Designing a nanobody against NATD1

A histidine on a β-strand, with a leucine beside it and acidic residues nearby, marked the site studied here on NATD1 from Schistocerca. All structures and changes in binding were computed, and none was checked by experiment.

Target sequence: MLRRSARILARTVKPNASTTAIMQFSTDALEVSHDKSVKEFFITLGKERAVLQYDEDACGVVDLLHTEVPSIFQGKGVGRILAKAAFDYVHNNELKMKLTCDYLQKAIDSFPEYKKIVVN

Starting nanobody: QVQLQESGGGLVQAGGSLRLSCAASGSTSRIFRYGWYRQAPGKQRELLASILGRSRTKYADSVKDRFTISRDNAKNTVYLQINSLKPEDTAVYYCNSGVSGSSGTSEEYWGQGTQVTVSS

A model of the two together, with the target as the first chain:
Amino acid sequence: MLRRSARILARTVKPNASTTAIMQFSTDALEVSHDKSVKEFFITLGKERAVLQYDEDACGVVDLLHTEVPSIFQGKGVGRILAKAAFDYVHNNELKMKLTCDYLQKAIDSFPEYKKIVVN
Amino acid sequence: QVQLQESGGGLVQAGGSLRLSCAASGSTSRIFRYGWYRQAPGKQRELLASILGRSRTKYADSVKDRFTISRDNAKNTVYLQINSLKPEDTAVYYCNSGVSGSSGTSEEYWGQGTQVTVSS
């Protein structure tokens, strides 16, 4: 069962706090979906969708292009969960990656073990 | 921050071909998408083709068998090859880019357009 790496980080406090449990999500419950046919990682939250788009070349380089997180989910770790899923995919498939996405240029600092697979 | 400059337009006889170029300058490392649009007098601007990353292309049905989008990343240039031109292809052709932002957002930039006129 290899799905543990896609669900590793819980960012949202469980509903035992005064925080807005009314957001009605926990990063523990978020599953990142990976659709290879459209080259996207995504999380669906009700009617909203957070997405990381990529492209692959014939030389085994994955270009991580753009991350779009709806404003209601910003600051809640959703972008980091998407980033980790994408980085894990590249690493686990023995690929290299380009970080065209500006958000990921910053996010990679939280995953220093993956810096060695980044190319220019 | 991104400037786009189209070139390659002009007068061409029906059945002819042109290659339009769009040179990007400025903060180009975060461009994740290019698009080509056209607008004829009195008509709405229409999307003709887009390229996401290096190779993920999409075309309007009206042009998919005659137009080809491509890019040269070393030159930060995107091209639109337009073949088998018809008088109804007469329009101003615009280049557009999507630029990935650090907060999971994007910005769009437009060129000033290049005129294509197809004579019968």

Residues were numbered sequentially along each chain, without an antibody numbering scheme. Each variant was built on and compared with the reference, the best design up to that point.

1. Introduced into the starting binder, S100L was a predicted setback for binding. In CDR3, Ser100 had hydrogen-bonded to the target's His66 and rested against its Cys101. The variant could not be placed reliably, perhaps because leucine is bulkier and has no hydroxyl to offer the histidine.

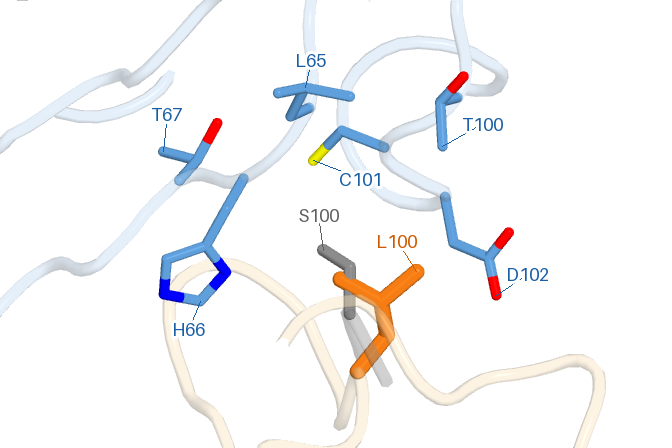
S100L near the target's His66 and Cys101, with the old side chain gray, the new one orange and target residues blue. Dashes in these pictures mark polar contacts in a single prediction; the text goes by what most predictions agree on, which may be fewer bonds.

2. With S55I, S100K and G104A, the binder was predicted to grip the target worse. Its Ser55 (CDR2) had grazed the target's Asp55, and its Gly104 (CDR3) had made a backbone hydrogen bond with the target's Val69. Lysine also removed the Ser100 hydroxyl. The pose became uncertain, and no single mutation could be blamed.

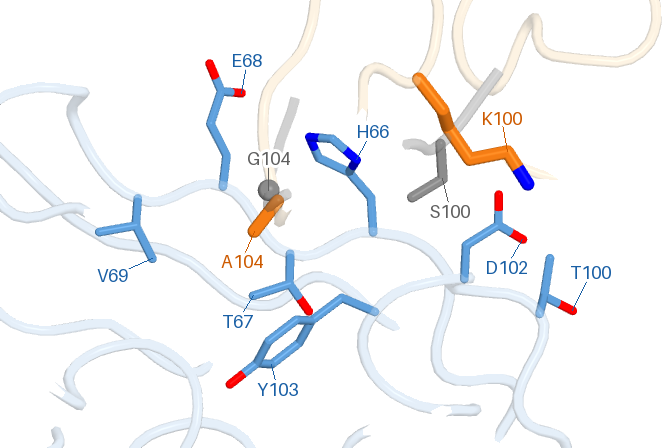
G104A and S100K near the target's His66, Val69 and Asp102.

3. S29N left predicted binding about as it was. Serine and asparagine at this CDR1 position both only brushed the target's Thr100, so the exchange probably had little to act on.

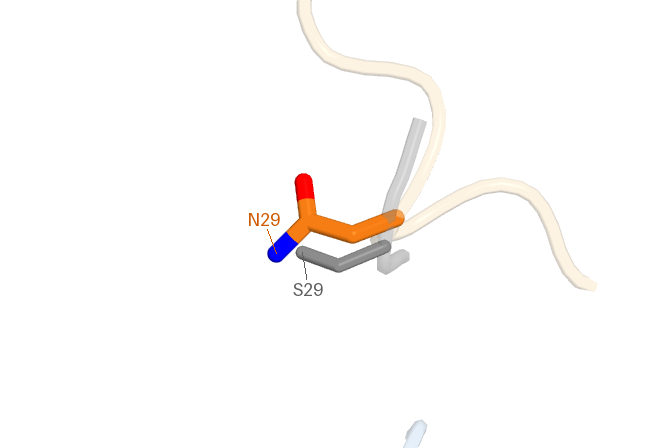
S29N, with no target residue close enough to draw.

4. With S100V, S102P and T105N, all in CDR3, predicted affinity fell. Ser102 had lain against the target's Lys106, while Thr105 had skimmed the stretch around its His66. No dependable pose emerged. Losing the Ser100 hydroxyl was again a plausible cause, though the three mutations could not be separated.

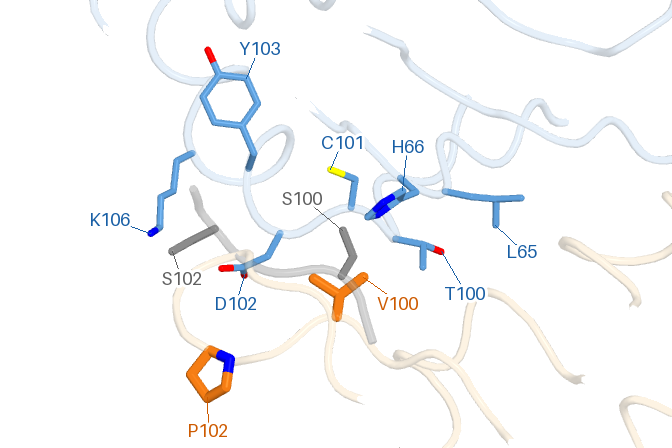
S100V and S102P near the target's His66, Asp102 and Lys106.

5. Against the reference, the S102A variant roughly tied on predicted affinity. Alanine kept the contact with the target's Lys106, and its backbone added a hydrogen bond to the target's Asp102. The serine hydroxyl seemed dispensable here, and the reference stayed unchanged.

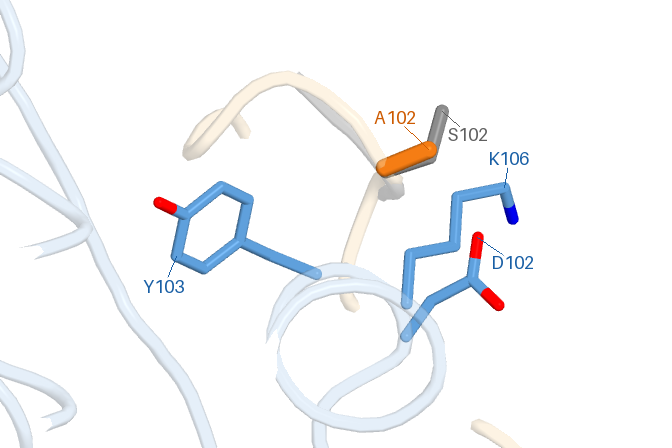
S102A near the target's Asp102, Tyr103 and Lys106.

6. Following G104T, the binder was predicted to bind more strongly. Threonine preserved glycine's backbone hydrogen bond with the target's Val69 and added packing against its Thr67, Val69 and Tyr103. The short, branched side chain probably filled space that glycine had left empty. This variant became the reference.

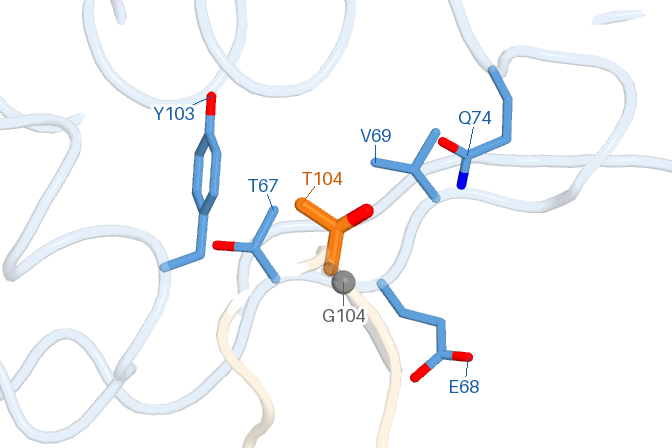
G104T among the target's Thr67, Val69 and Tyr103.

7. Introduced into this reference, R56N was a large predicted improvement. In CDR2, Arg56 had hydrogen-bonded to the target backbone at Val38, Lys39 and Tyr54. Asparagine kept only the Tyr54 bond, still lay against the target's Lys39 and Asp55, and bonded to Asp55 through its own backbone. Elsewhere, the binder's Lys58 and Thr104 gained packing while its Leu52 and Ser100 lost some. These shifts did not clearly explain so large a gain. R56N was carried forward.

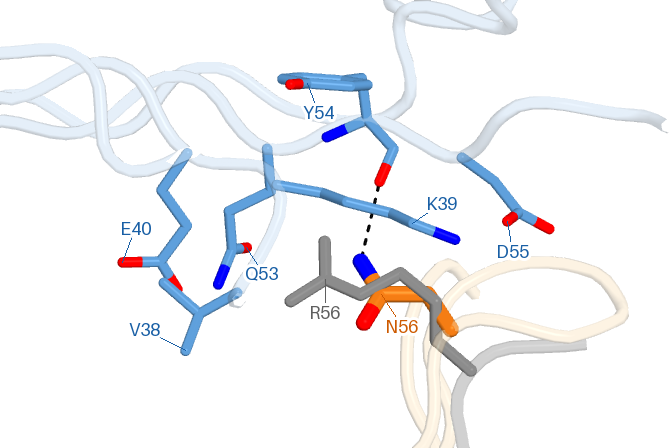
R56N near the target's Lys39, Tyr54 and Asp55.

8. With L52F, S55N and S100Y, the binder was expected to grip the target far worse. Leu52 (CDR2) had touched the target's Gln53, while Ser55 and Ser100 had hydrogen-bonded to its Asp55 and His66, respectively. The model found no convincing arrangement. All three replacements were larger, so crowding was a possible cause.

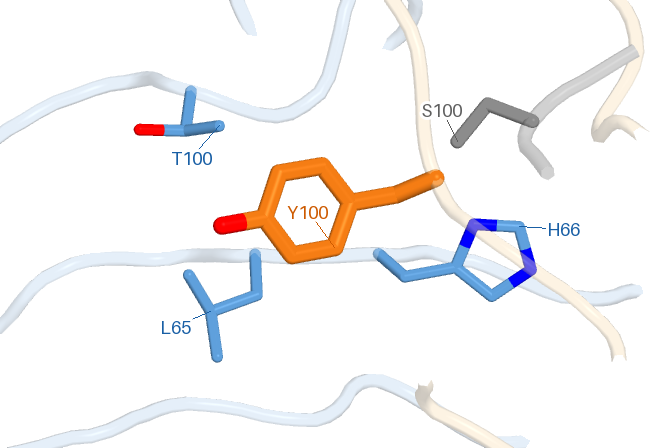
S100Y near the target's Leu65, His66 and Thr100.

9. R54Y weakened predicted binding. Both arginine and tyrosine at this CDR2 position hydrogen-bonded to the target's Asp55 through their backbone. The contacts did not explain the loss in this setting.

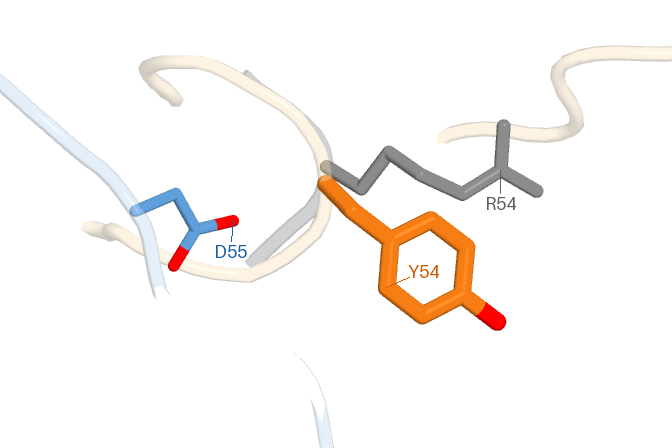
R54Y beside the target's Asp55.

10. With F32A, predicted affinity fell sharply. Phe32 in CDR1 had leaned on the target's His66, and with alanine the binder had no reliable placement. A methyl group offers far less surface than an aromatic ring, which suggested that this ring helped seat the binder.

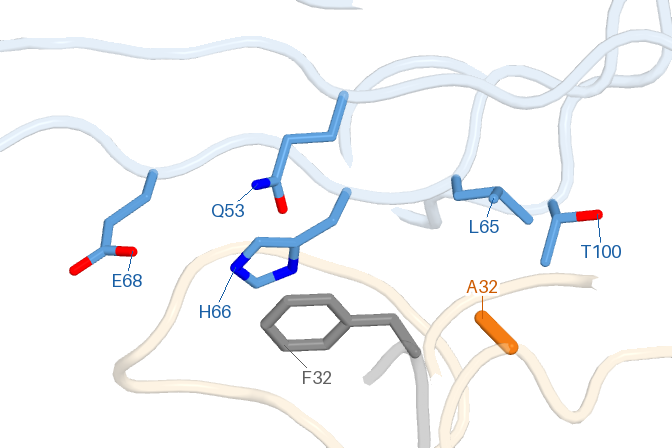
F32A near the target's Leu65 and His66.

11. Against the reference, the T104K variant lost on predicted affinity. Lysine kept the backbone bond with the target's Val69 and the packing against its Thr67, Val69 and Tyr103. It gave up threonine's contact with the target's Glu68 and hydrogen bonding to its Gln74. A compact side chain with a hydroxyl apparently fitted better than a long, charged one.

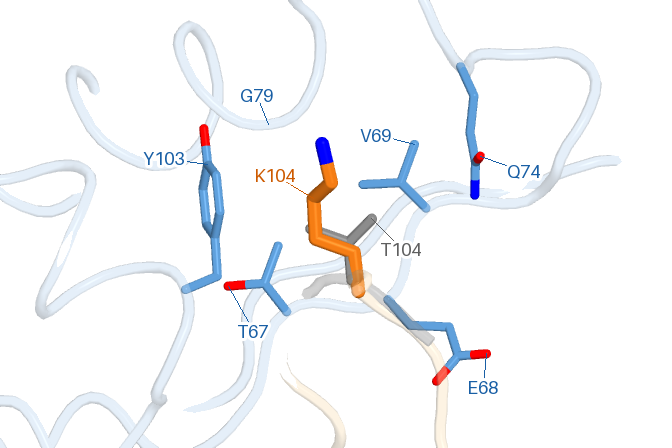
T104K among the target's Thr67, Glu68, Val69, Gln74 and Tyr103.

12. Following S102P, the binder was predicted to bind more strongly. Neither residue touched the target consistently, so contacts offered no explanation. Proline restricts the backbone and may have steadied CDR3. The mutation had also been part of variant 4, a reminder that a losing combination can hide a useful change. It joined the reference.

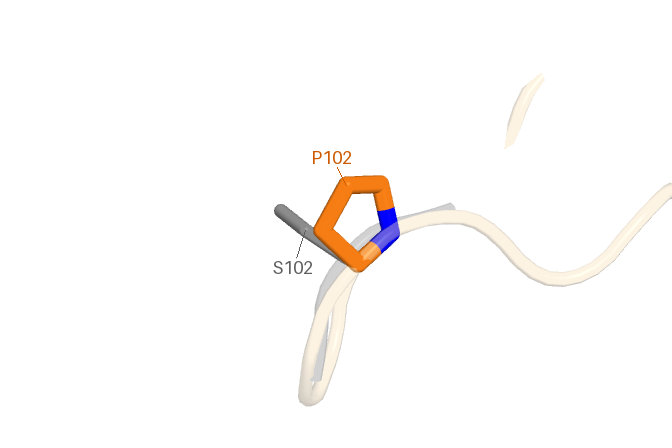
S102P, with no target residue within drawing distance.

13. Introduced together, R54Y, N56R and G101L were a predicted improvement. The binder's Tyr54 now lay against the target's Asp55, Asp57 and Asp63, hydrogen-bonding to the last. The restored Arg56 regained its bonds to the target backbone at Val38 and Lys39 and formed a salt bridge with the target's Glu40. Leu101 in CDR3 made only glancing contact, where glycine had made none that lasted. In CDR1, Arg30 traded its salt bridge with the target's Asp102 for bonds to the target backbone at Leu99 and Thr100.

R54Y alone had lost, and removing Arg56 had earlier helped, so these residues seemed to depend on their surroundings. No mutation could take the credit alone, and all three were carried forward.

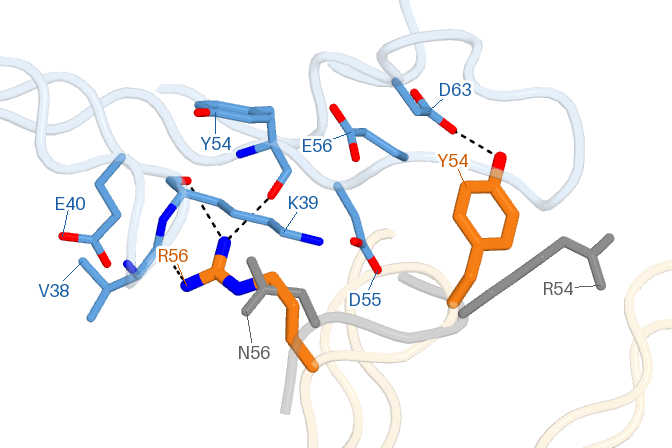
N56R and R54Y near the target's Lys39, Glu40, Asp55 and Asp63.

14. With L52K, S100F and S106E, the modelled binder gripped the target far worse, and its position became uncertain. Leu52 had nestled against the target's Gln53 and Leu65, and Ser100 had hydrogen-bonded to its His66 and the backbone of its Asp102. Ser106 in CDR3 had grazed the target's Glu68. A charge beside leucine, a ring replacing a hydroxyl, or an acid beside an acid could each have contributed.

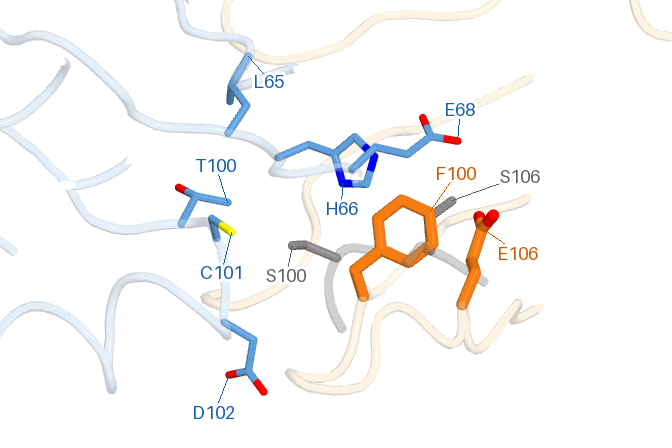
S100F and S106E near the target's His66, Glu68 and Asp102.

15. I31H, F32I and G53E together greatly weakened predicted binding, leaving no trustworthy pose. Phe32 had covered the target's Leu65 and His66. Ile31 (CDR1) had only brushed the target's Thr100, and Gly53 (CDR2) its Asp55 and Leu65. Losing the ring echoed variant 10, but glutamate near Asp55 may also have been costly.

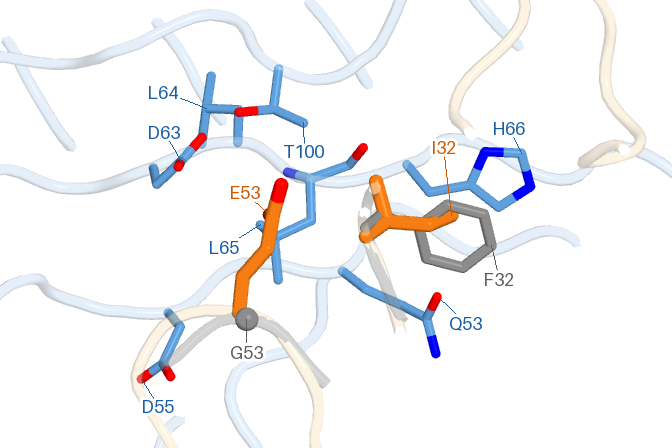
F32I and G53E laid onto the earlier design's pose, near the target's Asp55, Leu65 and His66.

16. With P102D, predicted affinity fell steeply. Proline had by now come to rest against the target's Asp102, whereas aspartate only skimmed the target's Thr67 and Tyr103. The binder's Arg30 regained its salt bridge and its Ser103 bonded to the target's Val69, but its Leu52 lost contact with the target's Leu65. Since serine, alanine and proline had all been tolerated, repulsion between the two aspartates was a likely cause.

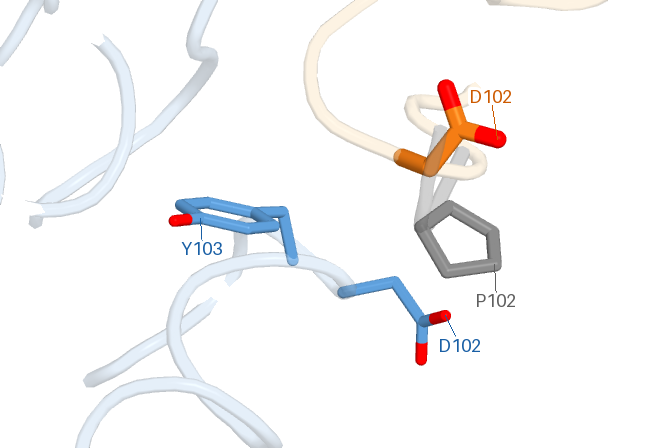
P102D near the target's Asp102 and Tyr103.

17. Against the reference, the T105V variant lost on predicted affinity. Both residues lightly touched the target's His66, Thr67, Glu68 and Gln74, and the binder's Arg30 recovered its salt bridge. The contacts did not explain the loss, although a hydroxyl may suit this polar edge better than a methyl group.

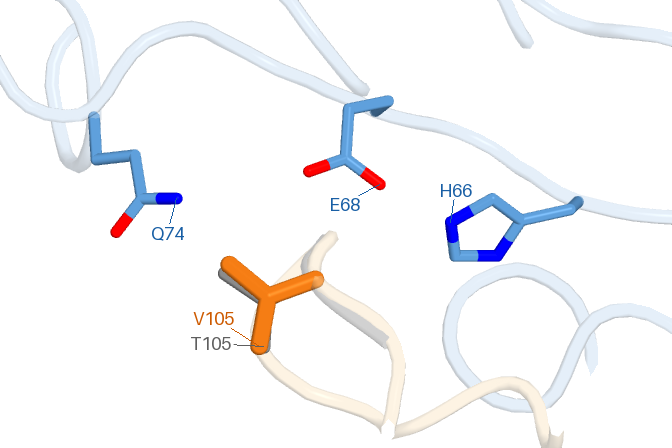
T105V near the target's His66, Glu68 and Gln74.

Variant 13 was the best design overall, with a confidently modelled interface and far stronger predicted binding than the start. It carried R54Y, G101L, S102P and G104T, with position 56 back at arginine.

Final nanobody: QVQLQESGGGLVQAGGSLRLSCAASGSTSRIFRYGWYRQAPGKQRELLASILGYSRTKYADSVKDRFTISRDNAKNTVYLQINSLKPEDTAVYYCNSGVSLPSTTSEEYWGQGTQVTVSS

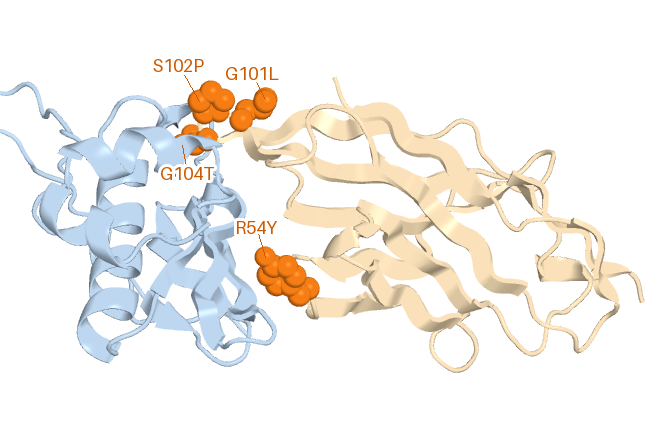
The final complex, with the target pale blue, the binder pale orange and side chains that differ from the start as orange spheres.

The predictions favored an aromatic ring at binder position 32 against the target's Leu65 and His66, with Leu52 alongside and a small hydrogen-bonding serine at 100. In CDR3 they favored proline at 102 and threonine at 105, plus a compact threonine at 104 beside the target's Val69 and Tyr103. Around the target's Asp55, they favored polar groups in CDR2: Ser55 with either Arg54 and Asn56 or, alongside Leu101, Tyr54 and Arg56. The binder's Arg30 also held the target backbone, though it was never varied.

The predictions argued against removing the Phe32 ring, placing lysine at 104, or putting an acid at 102 opposite the target's Asp102. Every variant that replaced Ser100 with something larger also lost, although only leucine was tried alone.